# A nanobody against a DUF3060 domain-containing protein from Xanthomonadales

Target sequence: MTRNLFLCLPLLALSACAQQQAPAGGEPAAGTPAPAAAPAATAPPAAAAPSAPTAATAPASAAQAGGENGERATLMVTSTAGTIDCDGHNLDIVGSGAKLVLRGQCATVALLGDNGSLQIEHADGVRVVGNNAQVVMTSDTKEVELFGRHGNLQMRRIDTLTVTGNENQLRATSLGAVTLQGDKNELTQQSGTAKVQDYGRDNRIAGN

Starting nanobody, numbered sequentially along the chain: EVQLVESGGGLVQAGGSLRLSCVASGIIPIGGFVAWYRQPPGNERDWVATIIRSIAISADSVKGRFTVSRDNAKNTLYLQMNSLEPEDTATYYCWDKDTDIWGQGTLVTVSS

This is the structural model for those sequences.
């Protein structure tokens, strides 16, 4: 009678259970947290796989007209999700946790808050003030400025890069002029002749 | 020659408040992009708060407790720090992006 659970003990009912359930369902392997490894391994793919944007067709707030050096108005964006048509404007993205897709040609995009995640088609410049930013850009840009910490940027060609913040990771197809004032930043270019001025500590530039 | 001079640091108990000031000396006023950074003992400088144009923003770690402001007539940048925690212990620096000038810093020590 298999109802004698003690008769299962010698067969390591545990092991039979363990074999089916050792099933990693036990999650120690899943919990085999590779916390140290996870940051590097997951940054690029996770950033590249945006969930479908929650459809937001318009900015939540009115543009603040500013005579910013010519004809370009600046739009203040307080939306936390959706798609914004840049239409040649500067964008100030204000607030924590923005998750936006920026379509069309932007002028300067400023991410002014922590934990922002941007997908950008075209921009003349990108400015990241907050921490933990995720930025993916699918075209070349003239200027990128990083002032926060723990940014993860996946870019094309950047003409001028300035990094005042720390512990940022930036991958680019190529970098032109680079100024580093922060520490522990990791910059990678696929091909390059980057002119680097490094005033910081423990910065790493690969593919130079 | 332009200098940025921080003041207002000191020893304070947890839960206390301090107001930091950063005064620009010389002819050049504080620009339109100014920030506070802090360097905890043995660690890197970390971003605290920024004023850019008329927008004031703070890191999430200090949001609701710290407020950055400016007084253009006095050419001064402020950091009001409330509900201080031991983790806020650091040397606090002001920075003007347009001139790329850093102050010498003011030490804030928060005792538990």
């Amino acid at each position: 009678m298999t109802r004698n659970l003690f008769l299962c003990l010698p067969l390591l009912a545990l092991s039979a259970c363990a074999q089916q359930q050792a099933p990693a369902g036990g999650e120690p392997a899943a919990g085999t947290p590779a916390p140290a490894a996870a940051p590097a391994a997951t940054a690029p793919p996770a950033a590249a796989a945006p969930s479908a944007p929650t459809a937001a067709t318009a900015p939540a707030s009115a543009a603040q007209a500013g005579g910013e050096n010519g004809e370009r108005a600046t739009l203040m964006v307080t939306s936390t999700a959706g798609t914004i048509d840049c239409d040649g404007h500067n964008l100030d993205i204000v607030g924590s946790g923005a998750k936006l897709v920026l379509r069309g040609q932007c002028a300067t995009v400023a991410l002014l808050g922590d934990n922002g995640s941007l997908q950008i088609e075209h921009a003349d410049g990108v400015r990241v003030v907050g921490n933990n930013a995720q930025v993916v850009m699918t075209s070349d840009t003239k200027e990128v400025e990083l002032f926060g910490r723990h940014g993860n940027l996946q870019m094309r060609r950047i003409d001028t890069l300035t990094v005042t913040g720390n512990e940022n990771q930036l991958r680019a197809t190529s970098l032109g002029a680079v100024t580093l004032q922060g520490d522990k930043n990791e910059l990678t270019q696929q091909s390059g002749t980057a002119k680097v001025q490094d005033y910081g500590r423990d910065n790493r530039i690969a593919g130079n | 020659e332009v200098q940025l001079v921080e003041s207002g640091g000191g020893l304070v108990q947890a839960g206390g408040s301090l107001r930091l000031s950063c005064v620009a000396s010389g002819i050049i006023p504080i620009g339109g992009f100014v920030a506070w950074y802090r360097q905890p003992p043995g660690n890197e400088r970390d971003w605290v708060a920024t004023i850019i144009r008329s927008i004031a923003i703070s890191a999430d770690s200090v949001k609701g407790r710290f407020t950055v402001s400016r007084d253009n007539a006095k050419n001064t940048l402020y950091l009001q720090m409330n509900s201080l925690e031991p983790e806020d212990t650091a040397t606090y620096y002001c920075w003007d992006k347009d001139t790329d000038i850093w102050g010498q810093g003011t030490l804030v020590t928060v005792s538990s």

All structures and binding outcomes here come from prediction, and none has been measured.

## The binder's loops and the face around target Phe147

Problem: The binder's Lys97, in CDR3, forms a salt bridge with target Glu145, rests on Phe147 and lies near the like-charged Arg127. Does swapping lysine 97 to glycine make the nanobody bind better in prediction?

Solution: No, predicted binding is far worse, and the starting sequence remains the working design. Gly97 makes no lasting contact, and as the pose shifts, binder Ile55 leaves target Leu112. Losing the salt bridge and packing probably costs more than relieving the repulsion gains.

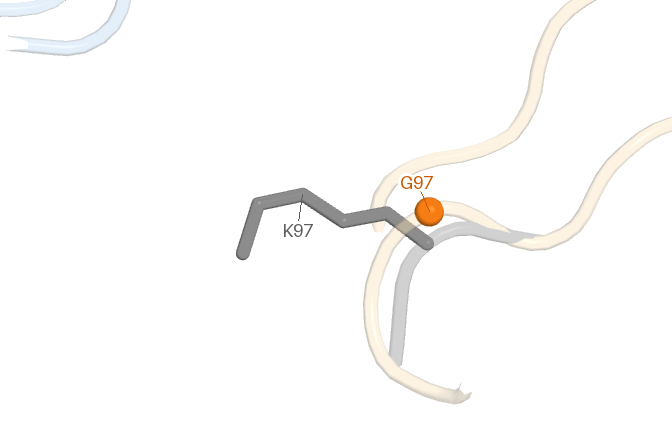
Lysine 97 to glycine, with the old side chain in gray and the new residue in orange; target residues, blue in these close-ups, are too distant to appear here. Throughout, dashed lines are the polar contacts of just the one model drawn; some don't hold up in repeat predictions, and the text doesn't count them.

Problem: In CDR1, Phe33 lies against target Arg127, Val129 and Phe147. How is swapping phenylalanine 33 to tyrosine expected to alter recognition of the target?

Solution: Predicted recognition worsens sharply, and the swap is dropped. No reliable pose emerges, so there are no contacts to explain why. The added hydroxyl may be hard to accommodate against the nonpolar Val129 and Phe147.

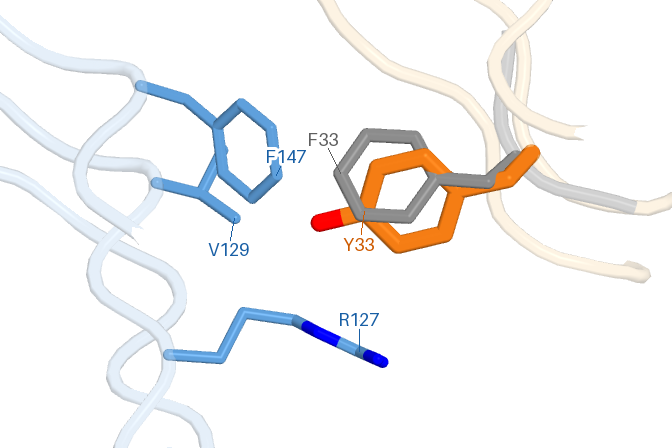
Phenylalanine 33 to tyrosine, with target Arg127, Val129 and Phe147.

Problem: In CDR2, Arg53 makes a salt bridge with target Asp92 and sits near the positive Arg127. Does the arginine 53 to asparagine variant enhance modelled binding?

Solution: No, modelled binding falls greatly, so arginine stays. The variant cannot be placed on the target with confidence. Short, neutral asparagine presumably cannot replace the charge pairing with Asp92.

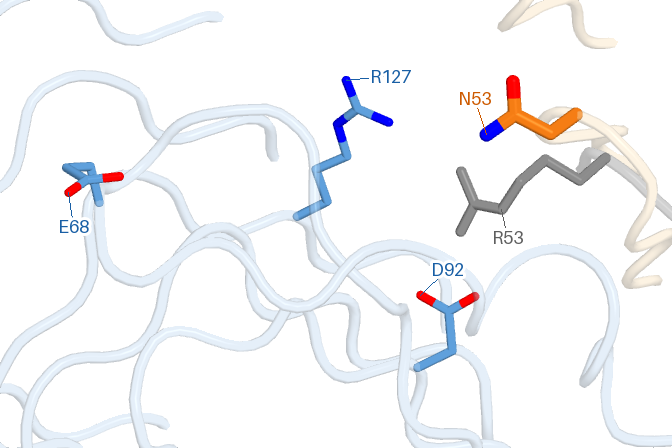
Arginine 53 to asparagine, with target Glu68, Asp92 and Arg127.

Problem: Asp100, in CDR3, hydrogen-bonds to target Gln181. Does swapping aspartate 100 to valine strengthen predicted binding?

Solution: No, predicted binding gets much weaker, and the working design is unchanged. Val100 bonds to Gln181 through its backbone and leans on target Tyr199, but the nanobody shifts. Binder Trp47, Ile55 and Ile57 lose their packing on target Gly130, Leu112 and Val129, respectively, which may outweigh the local gain.

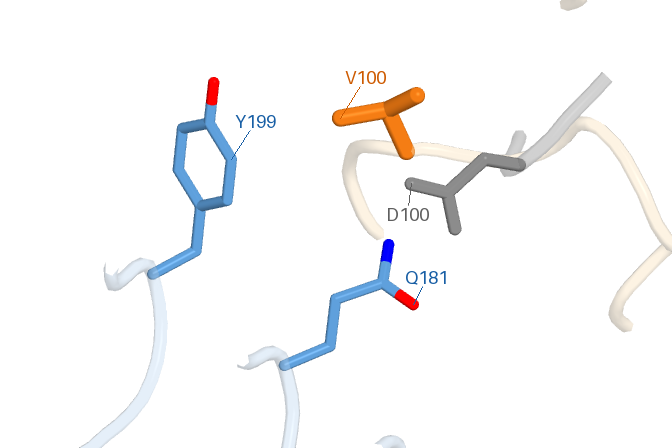
Aspartate 100 to valine, with target Gln181 and Tyr199.

## CDR2, its neighbours and the strands around target Asp92

Problem: The binder's Ile52, in CDR2, sits on target Leu112, while Asp100 bonds to target Gln181. Assume isoleucine 52 to tyrosine and aspartate 100 to asparagine are introduced together. Is binding predicted to drop?

Solution: No, it is predicted to rise, and both swaps enter the working design. Tyr52 spreads across target Asp92, Ala110, Leu112 and Arg127 and hydrogen-bonds to Arg127, whereas Asn100 only grazes Gln181. In the adjusted pose, binder Arg53 settles against Asp92 and away from Arg127, though binder Ile55 leaves Leu112. A ring with a polar tip plausibly suits this mixed surface, but neither swap is tested alone, so neither can take the credit.

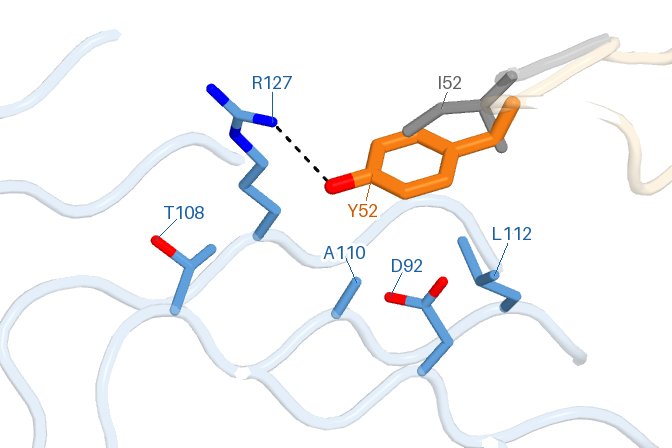
Isoleucine 52 to tyrosine, with target Asp92, Thr108, Ala110, Leu112 and Arg127.

Problem: Ile55, in CDR2, now nestles against target Met76, Asp92 and Val94. Does swapping isoleucine 55 to leucine improve computed binding?

Solution: No, computed binding stays about the same, and isoleucine is kept. Leu55 only brushes those residues and target Leu112, and binder Arg53 stops packing against Asp92. Similar size and hydrophobicity may be enough here, even with a looser fit.

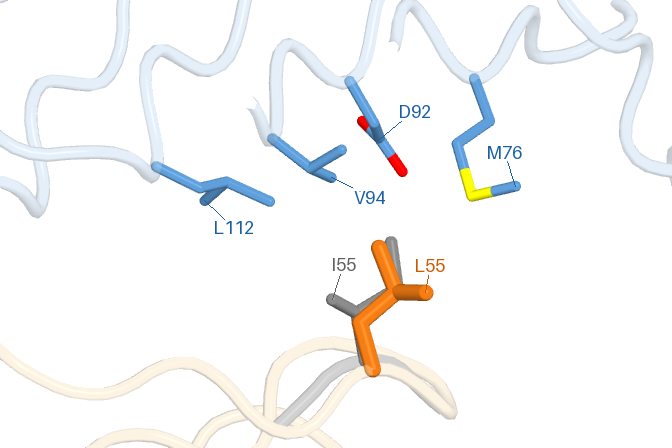
Isoleucine 55 to leucine, with target Met76, Asp92, Val94 and Leu112.

Problem: The binder's Phe33 covers target Val129 and Phe147, and its Ile55 meets Met76, Asp92 and Val94. How does combining phenylalanine 33 to glycine with isoleucine 55 to tyrosine alter predicted recognition?

Solution: Predicted recognition becomes far worse, and neither swap is kept. The complex has no dependable arrangement. Glycine removes a nonpolar ring and tyrosine may crowd its site, but their effects cannot be separated.

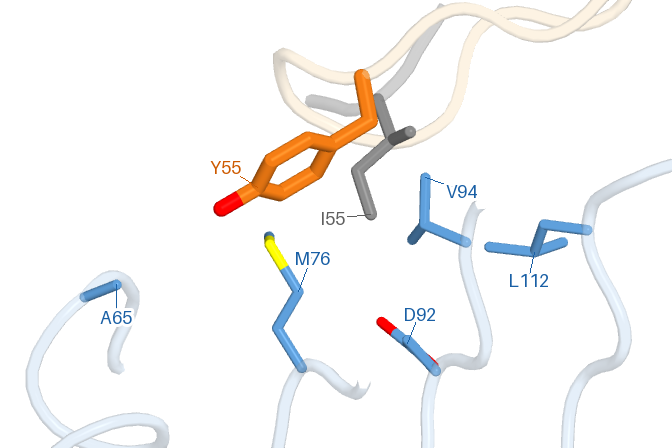
Isoleucine 55 to tyrosine, with target Ala65, Met76, Asp92, Val94 and Leu112.

Problem: The binder's Arg53 both presses against target Asp92 and forms a salt bridge with it. Is the arginine 53 to aspartate variant expected to enhance binding?

Solution: No, it is expected to reduce binding, and it is set aside. Asp53 finds no steady partner, and binder Tyr52 slips off Asp92 as the pose moves. The likely cause is the lost salt bridge, with an acid now placed near an acidic part of the target.

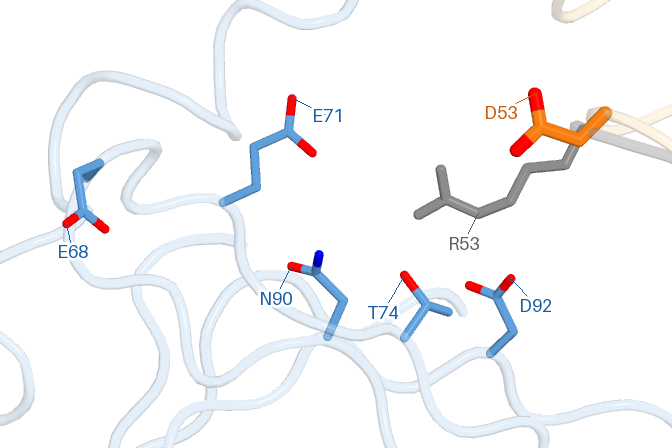
Arginine 53 to aspartate, with target Glu68, Glu71, Thr74, Asn90 and Asp92.

## The nonpolar patch at target Val129 and the nearby loops

Problem: The ring of binder Phe33 rests on target Val129 and Phe147. Does swapping phenylalanine 33 to serine strengthen modelled binding?

Solution: No, modelled binding gets much weaker, with no trustworthy pose, so phenylalanine stays. Small, polar serine probably leaves the patch uncovered. Taken with the tyrosine variant, this suggests that both size and nonpolar character matter.

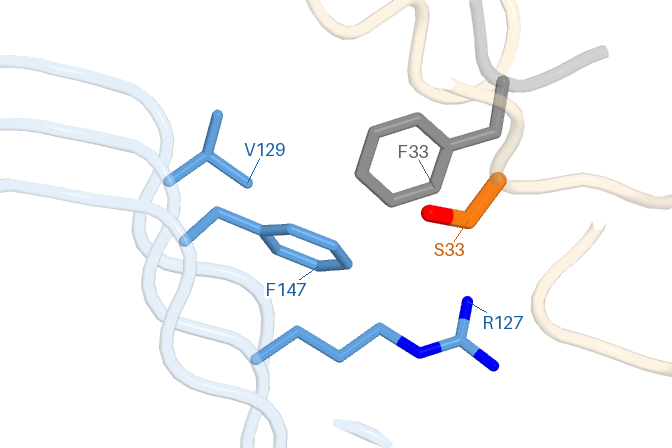
Phenylalanine 33 to serine, with target Arg127, Val129 and Phe147.

Problem: Ala59, in CDR2, makes only glancing contact with target loop residues Asp114 and Asn131. Assume alanine 59 to lysine is introduced. Is binding predicted to drop?

Solution: Yes, it is predicted to drop steeply, and alanine is retained. Lys59 just skims the same residues and forms no salt bridge with Asp114. The pose shifts, and binder Tyr52 and Arg53 both lose their packing on target Asp92. That distant loss may matter, but the local contacts do not explain it.

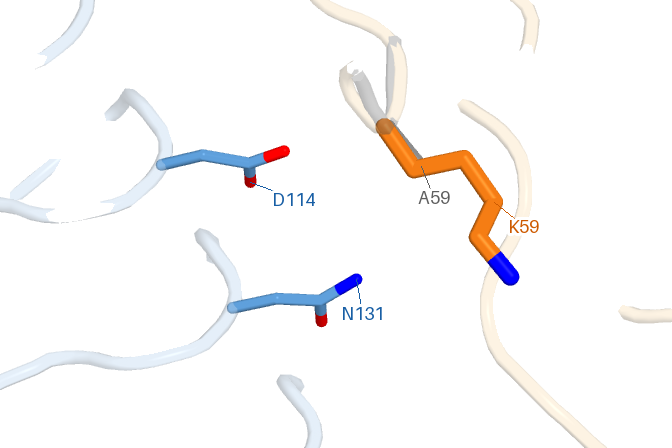
Alanine 59 to lysine, with target Asp114 and Asn131.

## CDR2 and CDR3 across the target's strands

Problem: The binder's Ile55 lies on target Met76, Asp92 and Val94. Does swapping isoleucine 55 to glutamate make the nanobody bind better in prediction?

Solution: No, predicted binding is far worse, and the swap is discarded. Glu55 lies against target Val94 and Leu112 instead. Despite some new packing elsewhere, binder Tyr52 and Arg53 stop packing on Asp92, and binder Asp60 loses its hydrogen bond to target Ser96. Unlike leucine, glutamate brings a negative charge, which probably suits neither the nonpolar surface nor nearby Asp92.

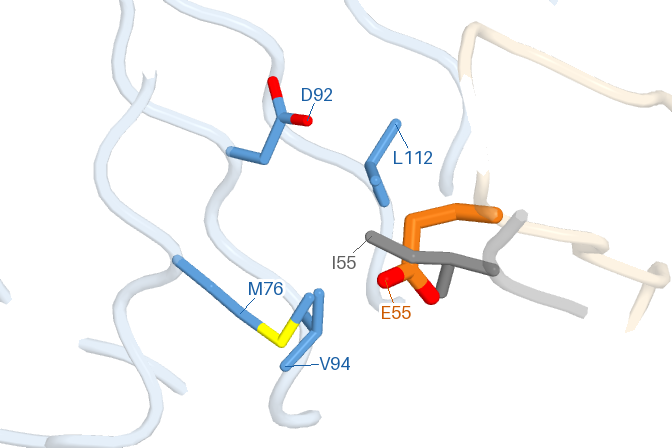
Isoleucine 55 to glutamate, with target Met76, Asp92, Val94 and Leu112.

Problem: The binder's Lys97 pairs with target Glu145 and touches Phe147, with Arg127 close by. How is swapping lysine 97 to tyrosine expected to alter recognition?

Solution: Predicted recognition improves, and Tyr97 joins the working design. It hydrogen-bonds to both Arg127 and Glu145 and packs against them and Phe147. In the shifted pose, binder Asp46 also packs on target Arg149, and binder Ile55 regains target Leu112. Neutral tyrosine can probably serve both charged neighbours without lysine's repulsion, while supplying the bulk that glycine lacks.

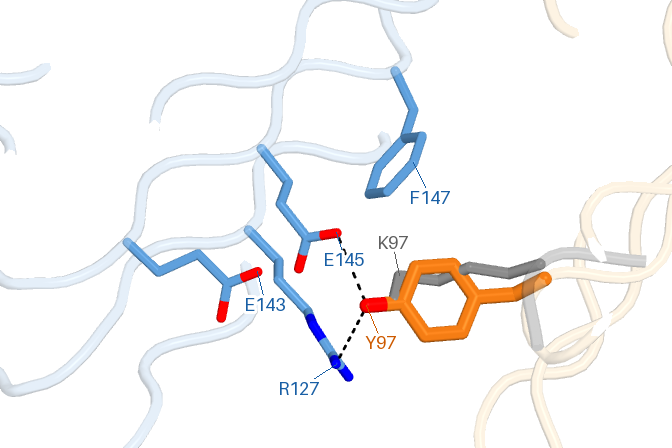
Lysine 97 to tyrosine, with target Arg127, Glu143, Glu145 and Phe147.

Problem: The binder's Arg53 still lies against target Asp92 in a salt bridge. Does the arginine 53 to isoleucine variant enhance computed binding?

Solution: No, computed binding is greatly reduced, and arginine stays. The prediction yields no convincing pose. Nonpolar bulk is apparently no substitute for a positive charge that reaches Asp92.

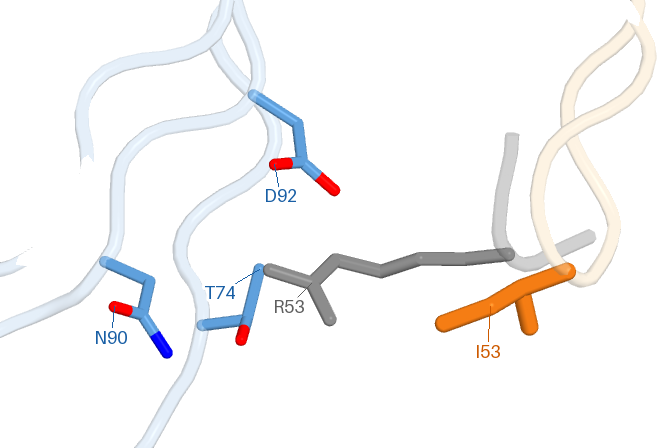
Arginine 53 to isoleucine, with target Thr74, Asn90 and Asp92.

Problem: Thr50, in CDR2, touches target Val129, while binder Tyr97 engages target Arg127, Glu145 and Phe147. Do threonine 50 to isoleucine and tyrosine 97 to leucine together strengthen predicted binding?

Solution: No, predicted binding gets far weaker, and neither swap is carried forward. Ile50 still meets Val129, but Leu97 keeps only Phe147. The framework also shifts: binder Tyr37 and Arg45 lose hydrogen bonds to the target's Phe147 backbone and Asn166, respectively. Leucine's lack of a polar tip is a plausible cause, though Ile50 may share the blame.

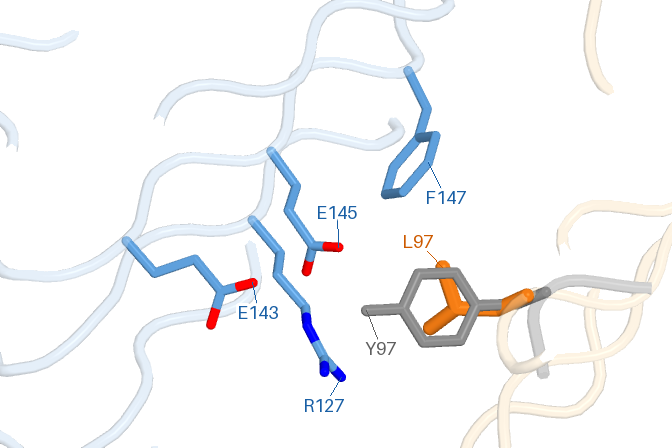
Tyrosine 97 to leucine, with target Arg127, Glu143, Glu145 and Phe147.

Problem: With Tyr52, Tyr97 and Asn100 in the working design, the binder's Arg53 remains paired with target Asp92. Assume arginine 53 to asparagine is introduced in this setting. Is binding predicted to drop?

Solution: Yes, it is predicted to drop, and the working design stands. The pose moves and Asn53 holds no stable contact, again pointing to the lost salt bridge. The setback is milder than in the starting nanobody, perhaps because the carried swaps help hold the complex together.

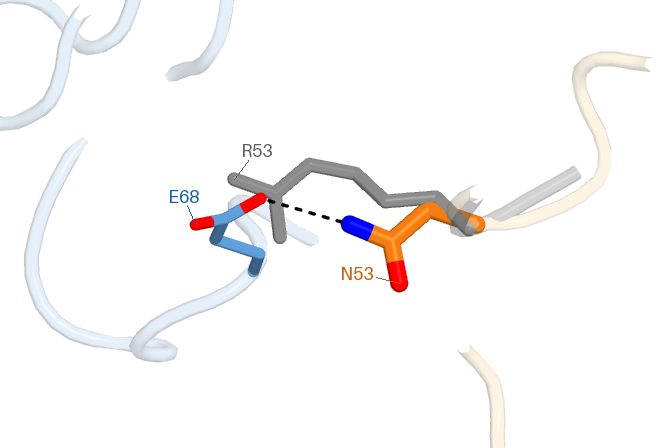
Arginine 53 to asparagine, with target Glu68.

## The whole interface

The best design carries isoleucine 52 to tyrosine, lysine 97 to tyrosine and aspartate 100 to asparagine. Its interface is modelled with confidence, and it is predicted to bind far better than the start.

Final sequence: EVQLVESGGGLVQAGGSLRLSCVASGIIPIGGFVAWYRQPPGNERDWVATIYRSIAISADSVKGRFTVSRDNAKNTLYLQMNSLEPEDTATYYCWDYDTNIWGQGTLVTVSS

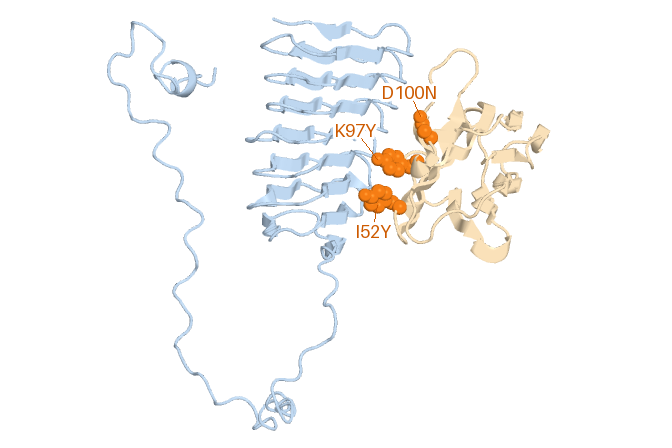
The final complex, with the target in pale blue, the binder in pale orange and the changed side chains as orange spheres.

The predictions favor a binder that covers the target's nonpolar strand residues while satisfying the charges among them. Binder position 33 does best with phenylalanine over target Val129 and Phe147, and position 53 with arginine reaching target Asp92. Tyrosine at 97 links target Arg127 and Glu145. Tyrosine at 52 spans the surface from Asp92 to Arg127, although its benefit is seen only together with Asn100. Position 55 suits isoleucine or leucine near target Met76, Val94 and Leu112.

Untested binder residues complete the modelled interface. Trp47 and Trp95 pack on target Val129 and Phe147, Glu44 and Asp46 form salt bridges with target Lys184 and Arg149, and Asp60 hydrogen-bonds to the target's loops.

The predictions argue against shrinking Phe33 or adding a hydroxyl to it, removing the positive charge at 53, and placing glutamate at 55, lysine at 59, glycine at 97 or valine at 100. Several of those swaps also disturb contacts elsewhere, so a side chain is best judged by how the whole nanobody sits on the target.